# Redesigning an antibody Fv against a PadR family regulator

The target was a PadR family transcriptional regulator from Bacillota.

Target sequence: MSTSQMLKGILEGCLLAIISEGEIYGYEMSEKLAKYGFTMASEGSIYPLLIRMQKEGLITSVMKESPSGPKRKYYTLTEKGEEVT

Starting Fv, numbered sequentially along each chain (H: heavy, L: light; target residues carry no prefix): VH: QVQLQQSGPRLVRPSQTLSLTCAISGDSISSDWVAWSWIRQSPSRGLEWLGRTDPGRSRRNDYAVSVKSRITVNPDTSRNQFTLQLNSVTPEDTALYYCARIGRGGEEDGYPYFDYWGQGTLVTVSS VL: QSALTQPASVSGSPGQSITISCTGTSSDDDDDFIVNWYQQHPDKAPKVLLYETDKRPSGVSSRFSGSKSGNTASLTISGLQAEDQADYHCSSYDLIGQLVFGGGTKLTVL

This is the structural model for those sequences.
Amino acid sequence: MSTSQMLKGILEGCLLAIISEGEIYGYEMSEKLAKYGFTMASEGSIYPLLIRMQKEGLITSVMKESPSGPKRKYYTLTEKGEEVT
Amino acid sequence: QVQLQQSGPRLVRPSQTLSLTCAISGDSISSDWVAWSWIRQSPSRGLEWLGRTDPGRSRRNDYAVSVKSRITVNPDTSRNQFTLQLNSVTPEDTALYYCARIGRGGEEDGYPYFDYWGQGTLVTVSS
Amino acid sequence: QSALTQPASVSGSPGQSITISCTGTSSDDDDDFIVNWYQQHPDKAPKVLLYETDKRPSGVSSRFSGSKSGNTASLTISGLQAEDQADYHCSSYDLIGQLVFGGGTKLTVL
């Protein structure tokens, strides 16, 4: 098991836990990851993980309008995602 | 309409500090949907990301590991600009330096990419 | 070593389709590999062609398309034109927020 694969697994676990607390979008996830000590993780770093978890059926997303900026993609757990958390 | 205008000296002596400025028009440095970055390009090393600043949201700076001990990127919200400072330069720091905006294609959660670039500043490090 | 490998050069004739590859490290990026593509003409700043592997910003010709398979992303240019002669760079983020570029590919239009 590589150091990179270990970090990926830890980050995925943290992301699932964060999403399990309620509907959330990418910037809020980055902020919460920083509180877990992942201060170097960025939206560019976590986005591929979110895409894969969505393809695996663990999370789902919906686009919502933002009052003053770009649209936001909100994530929630699927039934399968709840089983693994 | 977004424009990034670079300025700064083009010749720097070894061991000194390289300083460049990127002035922003058509956008605010404090916009909470974008971030701001420095990149350099040389024939031997190609394009290299140096660092970014995100004063509108995270208020954190992130730096490339290769220069982390020597680099500072400072936002200046009152002048709508940001700077690069690279300490203790050597001839290996000779490169074409760019500033750029990091955008997300109209989505807050979009995959980040450089959507606007400055004109480039060739900096030579030589005695 | 570069985390992203591109061919140093490719060539094609007007009207042909060509493909430029960008390969990451195999062990860490199977389904998670996402790249951006930039075009750079001589003496100009790079400009984005594609982001998130296959998304085209407004104003970029539909002749430019992207795909991926495993740890390899591909930029395809169809209907090759003289003005496509340029350098092409891929980039990606790693897990700790470092942004990396490939070595670049010089496209020559014959």

Every structure and binding outcome here came from computation, not from experiment.

## The heavy-chain CDR3 loop

The first design put isoleucine in place of H:Glu107, which grazed Met63, Pro70 and Lys71. Predicted binding was about the same, so the starting Fv remained the baseline. The isoleucine settled against Met63, but light-chain hydrogen bonds to Ser45 disappeared, perhaps offsetting that gain.

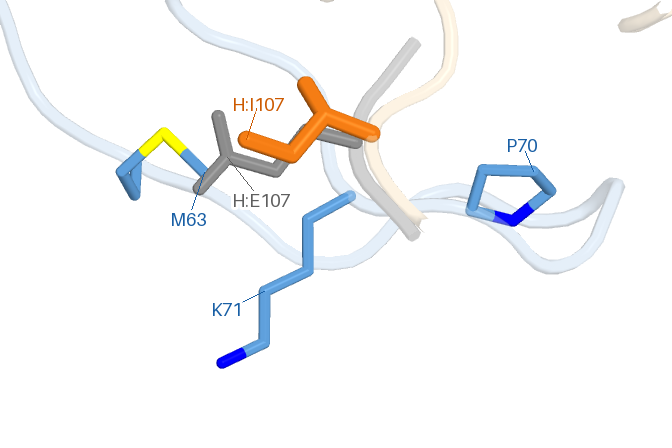
Isoleucine (orange) in place of H:Glu107 (gray), with target residues Met63, Pro70 and Lys71 (blue). Each close-up shows one of several predicted models, with close polar atoms joined by dashes; the text follows the consensus of the predictions, so the two can differ.

Next came aspartate in place of both H:Glu108 and L:Glu52. The former touched Tyr25, bonded to the Lys71 backbone and paired with Arg72; the latter hydrogen-bonded to Tyr47. Predicted binding hardly moved, and neither replacement was kept. L:Asp52 still reached Tyr47, while H:Asp108 retained only packing against Arg72. A new salt bridge from H:Asp109 to Lys73 may have compensated.

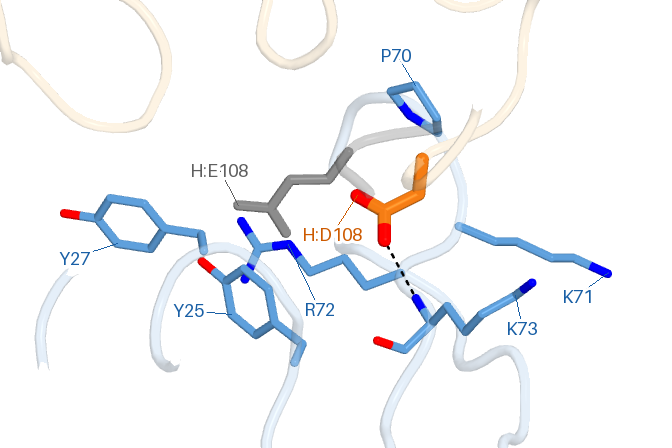
Aspartate in place of H:Glu108, near Tyr25, Lys71 and Arg72.

Aspartate in place of H:Gly106 altered a residue that only brushed Pro70 and Lys71. This was predicted to strengthen binding and became the baseline. The aspartate itself made little contact, but H:Glu107 gained a salt bridge to Lys73, H:Glu108 met Pro70 and H:Asp109 met Gly26. Replacing a flexible glycine may have positioned its neighbors better.

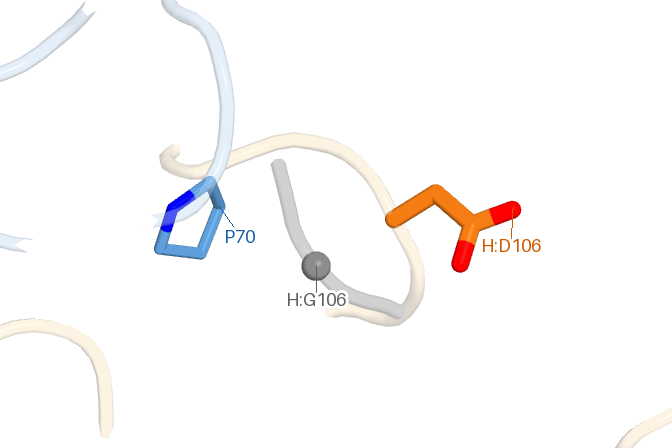
Aspartate in place of H:Gly106, beside Pro70.

The following design combined leucine in place of H:Tyr111, which lay against Gly44, Tyr47 and Pro48, with isoleucine in place of H:Phe114, which had no steady target contact. Predicted binding was weaker. Leucine kept the same partners, yet the loop's salt bridges to Arg72 and Lys73 broke, suggesting that one or both rings had supported its shape.

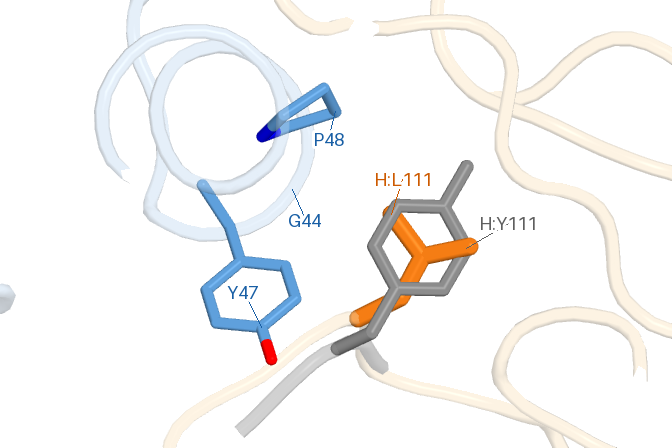
Leucine in place of H:Tyr111, with Gly44, Tyr47 and Pro48.

Isoleucine was then tried in place of H:Glu108, which touched Pro70, bonded to the Lys71 backbone and paired with Arg72. The replacement was predicted to weaken binding. Isoleucine merely rested against Lys71, and neighboring H:Glu107 lost its hold on Met63 and Lys73. Since aspartate had been tolerated, negative charge probably mattered more here than exact length.

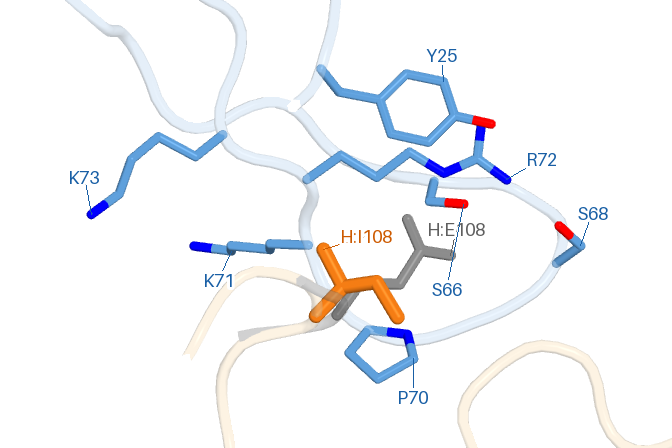
Isoleucine in place of H:Glu108, near Pro70, Lys71 and Arg72.

## Light-chain CDR1 and the Lys8–Arg52 patch

One design paired arginine in place of H:Asp106, at the edge of Pro70 and Lys71, with asparagine in place of L:Asp32, which formed salt bridges to Lys8 and Arg52. Binding was predicted to weaken. The arginine only skimmed Pro70. Asparagine bonded to the Pro48 backbone and touched Ile51 and Arg52, but could not form salt bridges. Either charge change could have been responsible.

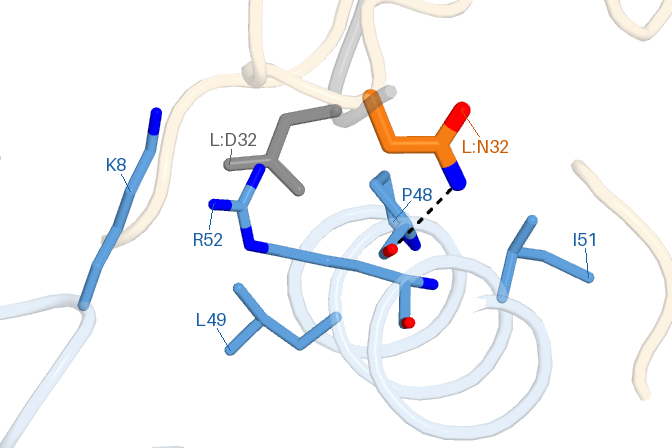
Asparagine in place of L:Asp32, with Lys8, Pro48, Ile51 and Arg52.

Phenylalanine in place of the same L:Asp32 came with proline in place of L:Gly97, whose backbone hydrogen-bonded to Ser45. Predicted binding was far weaker. The ring lay against Lys8, Pro48 and Leu49, and proline reached Met40, but the salt bridges and the glycine's hydrogen bond were gone. H:Tyr111 also slipped off Gly44 and Pro48. New nonpolar contact apparently could not cover those losses.

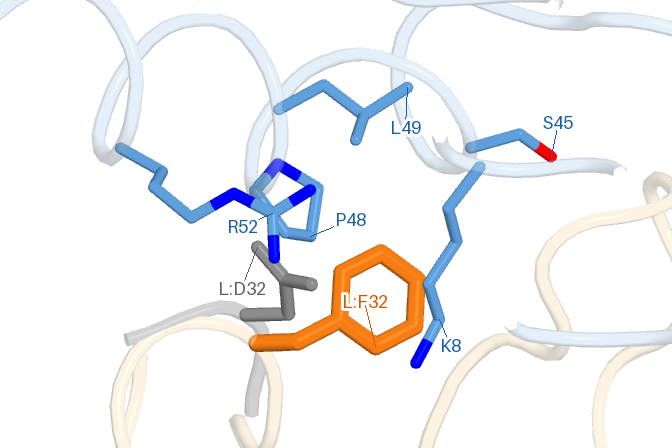
Phenylalanine in place of L:Asp32, with Lys8, Pro48, Leu49 and Arg52.

Another design had glycine in place of H:Ser58, which grazed Tyr27 and Glu31, and serine in place of L:Asp29, a salt-bridge partner of Lys8. Together they were predicted to weaken binding. Neither new residue held a steady contact, although H:Arg59 picked up Tyr27 and Glu43. Lost charge near Lys8 or a looser heavy-chain loop could explain the result.

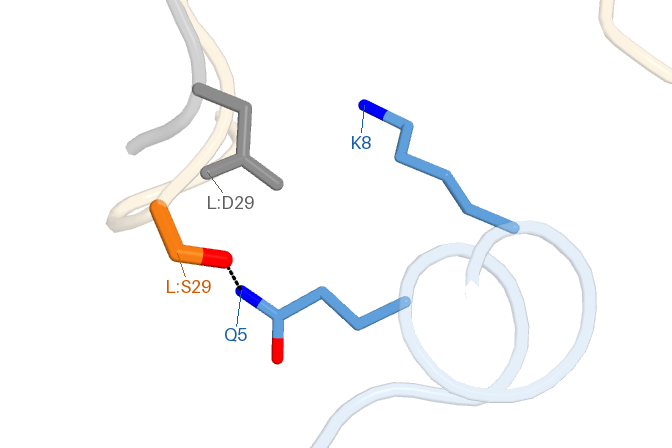
Serine in place of L:Asp29, near Gln5 and Lys8.

Methionine in place of L:Asp32, the partner of Lys8 and Arg52, was tested with asparagine in place of L:Asp94, whose backbone bonded to Ser45. Predicted binding came out weaker. Methionine fitted among Lys8, Pro48, Leu49 and Arg52, while both L:Asn94 and L:Gly97 lacked the bond to Ser45. Every design that removed L:Asp32 had fared worse, which pointed to its charge, though none changed it alone.

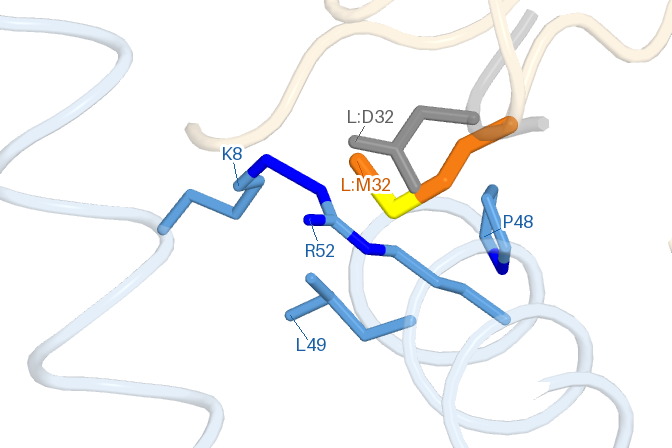
Methionine in place of L:Asp32, with Lys8, Pro48, Leu49 and Arg52.

## Around the helix bearing Glu43 and Tyr47

Tyrosine in place of H:Asp109, which hydrogen-bonded to the Gly26 and Tyr27 backbone, accompanied glutamate in place of H:Pro112, which sat against Gly44. The pair was predicted to weaken binding greatly. Tyrosine spread toward Tyr47 and Leu50 and bonded to Ser30, but gave up the backbone bonds. The glutamate landed near Glu43, so charge repulsion plausibly added to the cost.

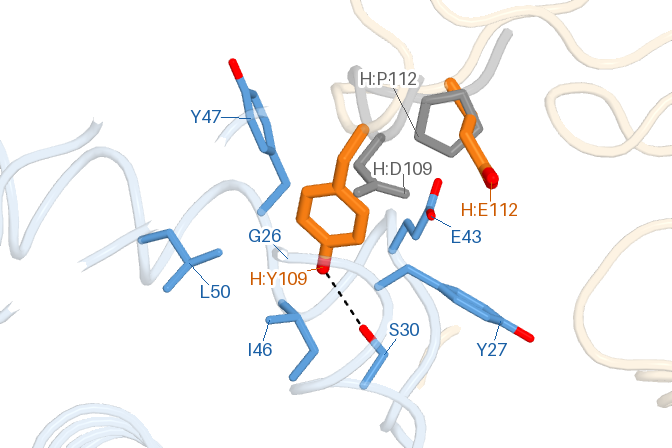
Tyrosine in place of H:Asp109 and glutamate in place of H:Pro112, with Gly26, Tyr27, Ser30, Glu43 and Tyr47.

The next design used isoleucine in place of H:Tyr111, over Gly44, Tyr47 and Pro48, and serine in place of L:Gly97, bonded to Ser45. Weaker predicted binding followed. Serine found the backbone of Met40, Ala41 and Ser42 instead, but isoleucine missed Gly44, and the heavy-chain loop lost bonds to Lys71 and Lys73. As with leucine, removing the tyrosine may have unsettled that loop.

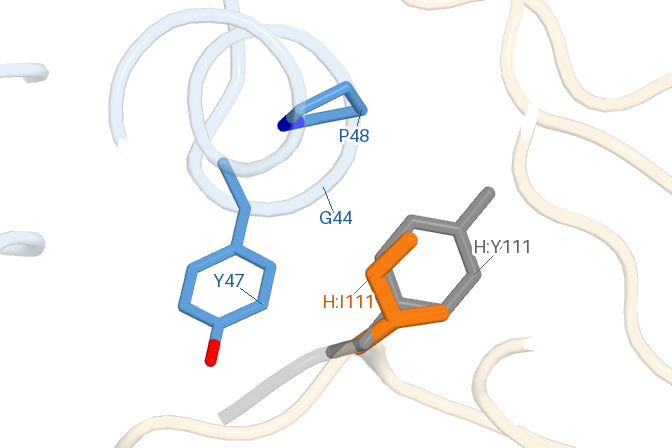
Isoleucine in place of H:Tyr111, with Gly44, Tyr47 and Pro48.

Isoleucine in place of H:Glu107, which by now touched Met63 and paired with Lys73, returned alongside leucine in place of L:Ile34, which rested on Tyr47 and Pro48. Predicted binding was stronger, and both joined H:Asp106 in the baseline. H:Ile107 made only glancing contacts and leucine kept the same partners, so the contacts did not explain the gain. Leucine may have fitted better, but the earlier neutral result for H:Ile107 came from a different baseline, leaving the credit uncertain.

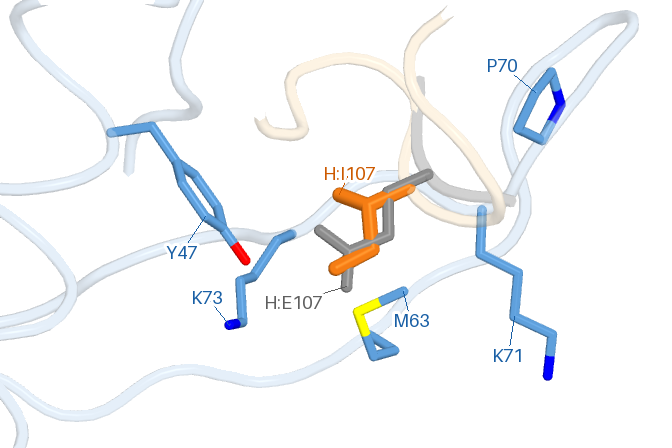
Isoleucine in place of H:Glu107, near Tyr47, Met63 and Lys73.

## The Ser68 loop and the Tyr27–Glu31 surface

Threonine in place of H:Trp33, which covered Ser68, Gly69 and Pro70, was combined with leucine in place of H:Phe114, which lacked a steady target partner. This design was predicted to strengthen binding, and both replacements were carried forward. Threonine touched only Ser68, and leucine made no lasting contact. No new contact accounted for the improvement; less bulk may have let the loops sit more comfortably.

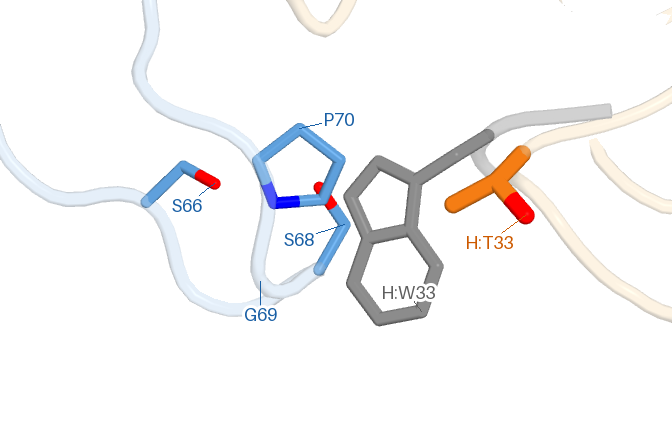
Threonine in place of H:Trp33, with Ser68, Gly69 and Pro70.

Valine then went in place of H:Arg57, which lay against Tyr27 and bonded to it through the backbone, with tryptophan in place of the lightly engaged H:Ile107. Predicted binding was much weaker. Valine preserved the Tyr27 contacts and tryptophan pressed against Tyr47, Met63 and Lys73, but H:Arg60 lost its salt bridge to Glu31 and L:Leu95 left Leu49. The large ring may have shifted the Fv, or the arginine's charge may have been missed.

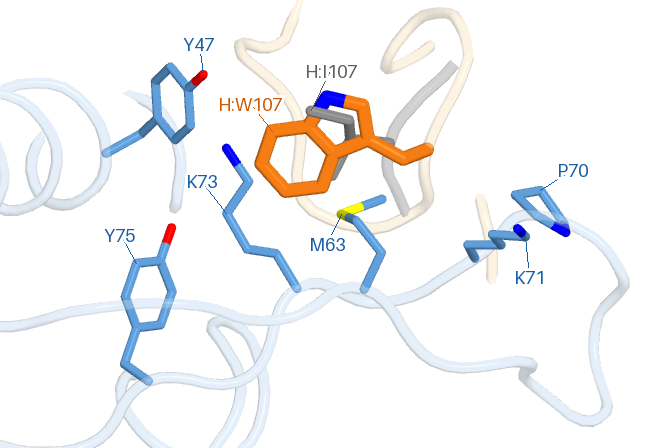
Tryptophan in place of H:Ile107, with Tyr47, Met63 and Lys73.

Glutamate in place of H:Arg57, Tyr27's partner, was paired with tyrosine in place of H:Ser58, on the fringe of Tyr27 and Glu31. These replacements were predicted to weaken binding. Glutamate lost hold of the target, tyrosine only brushed Glu31, and the H:Arg60 salt bridge broke again. An acid was probably a poor match for a surface carrying Glu31 and Glu43.

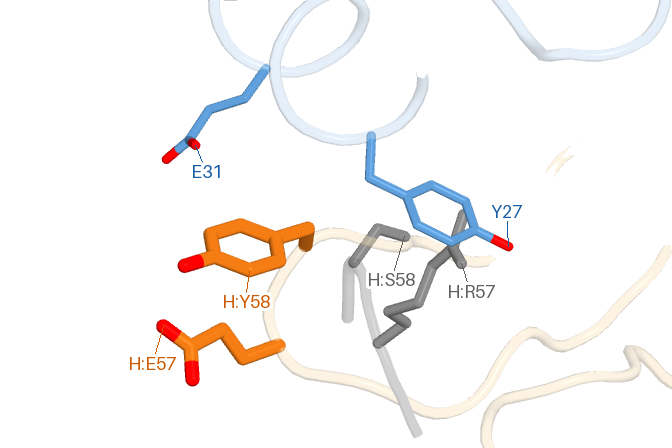
Glutamate in place of H:Arg57 and tyrosine in place of H:Ser58, with Tyr27 and Glu31.

## The whole interface

The best design carried H:Thr33, H:Asp106, H:Ile107, H:Leu114 and L:Leu34, and its predicted binding was far stronger than that of the starting Fv.

Final sequence: VH: QVQLQQSGPRLVRPSQTLSLTCAISGDSISSDTVAWSWIRQSPSRGLEWLGRTDPGRSRRNDYAVSVKSRITVNPDTSRNQFTLQLNSVTPEDTALYYCARIGRGDIEDGYPYLDYWGQGTLVTVSS VL: QSALTQPASVSGSPGQSITISCTGTSSDDDDDFLVNWYQQHPDKAPKVLLYETDKRPSGVSSRFSGSKSGNTASLTISGLQAEDQADYHCSSYDLIGQLVFGGGTKLTVL

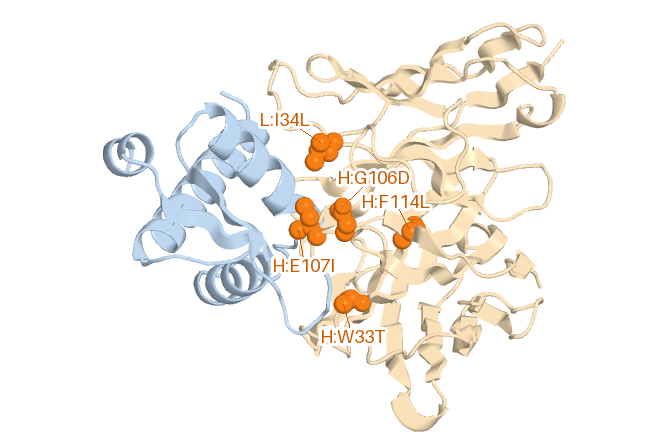
The final complex, with the target pale blue, the binder pale orange and the replaced side chains as orange spheres.

The predictions favored matching charge patch by patch: acids at L:32 and nearby for Lys8 and Arg52, an acid at H:108 for Arg72, and arginines at H:60 and H:104 for Glu31 and Glu43. Around Gly26 and Tyr27, they favored keeping H:Asp109 for its hydrogen bonds to the backbone, along with H:Arg57. The Gly44, Tyr47 and Pro48 surface suited tyrosine at H:111, proline at H:112 and an aliphatic side chain at L:34, with an acid at L:52 to bond to Tyr47.

Predicted gains came from modest replacements or reduced bulk around that core. Because most replacements came in pairs, the warnings are tentative: the predictions argued against trading the key acids for nonpolar contact, putting negative charge near Glu31 or Glu43, shrinking H:Tyr111 or crowding H:107 with a large ring.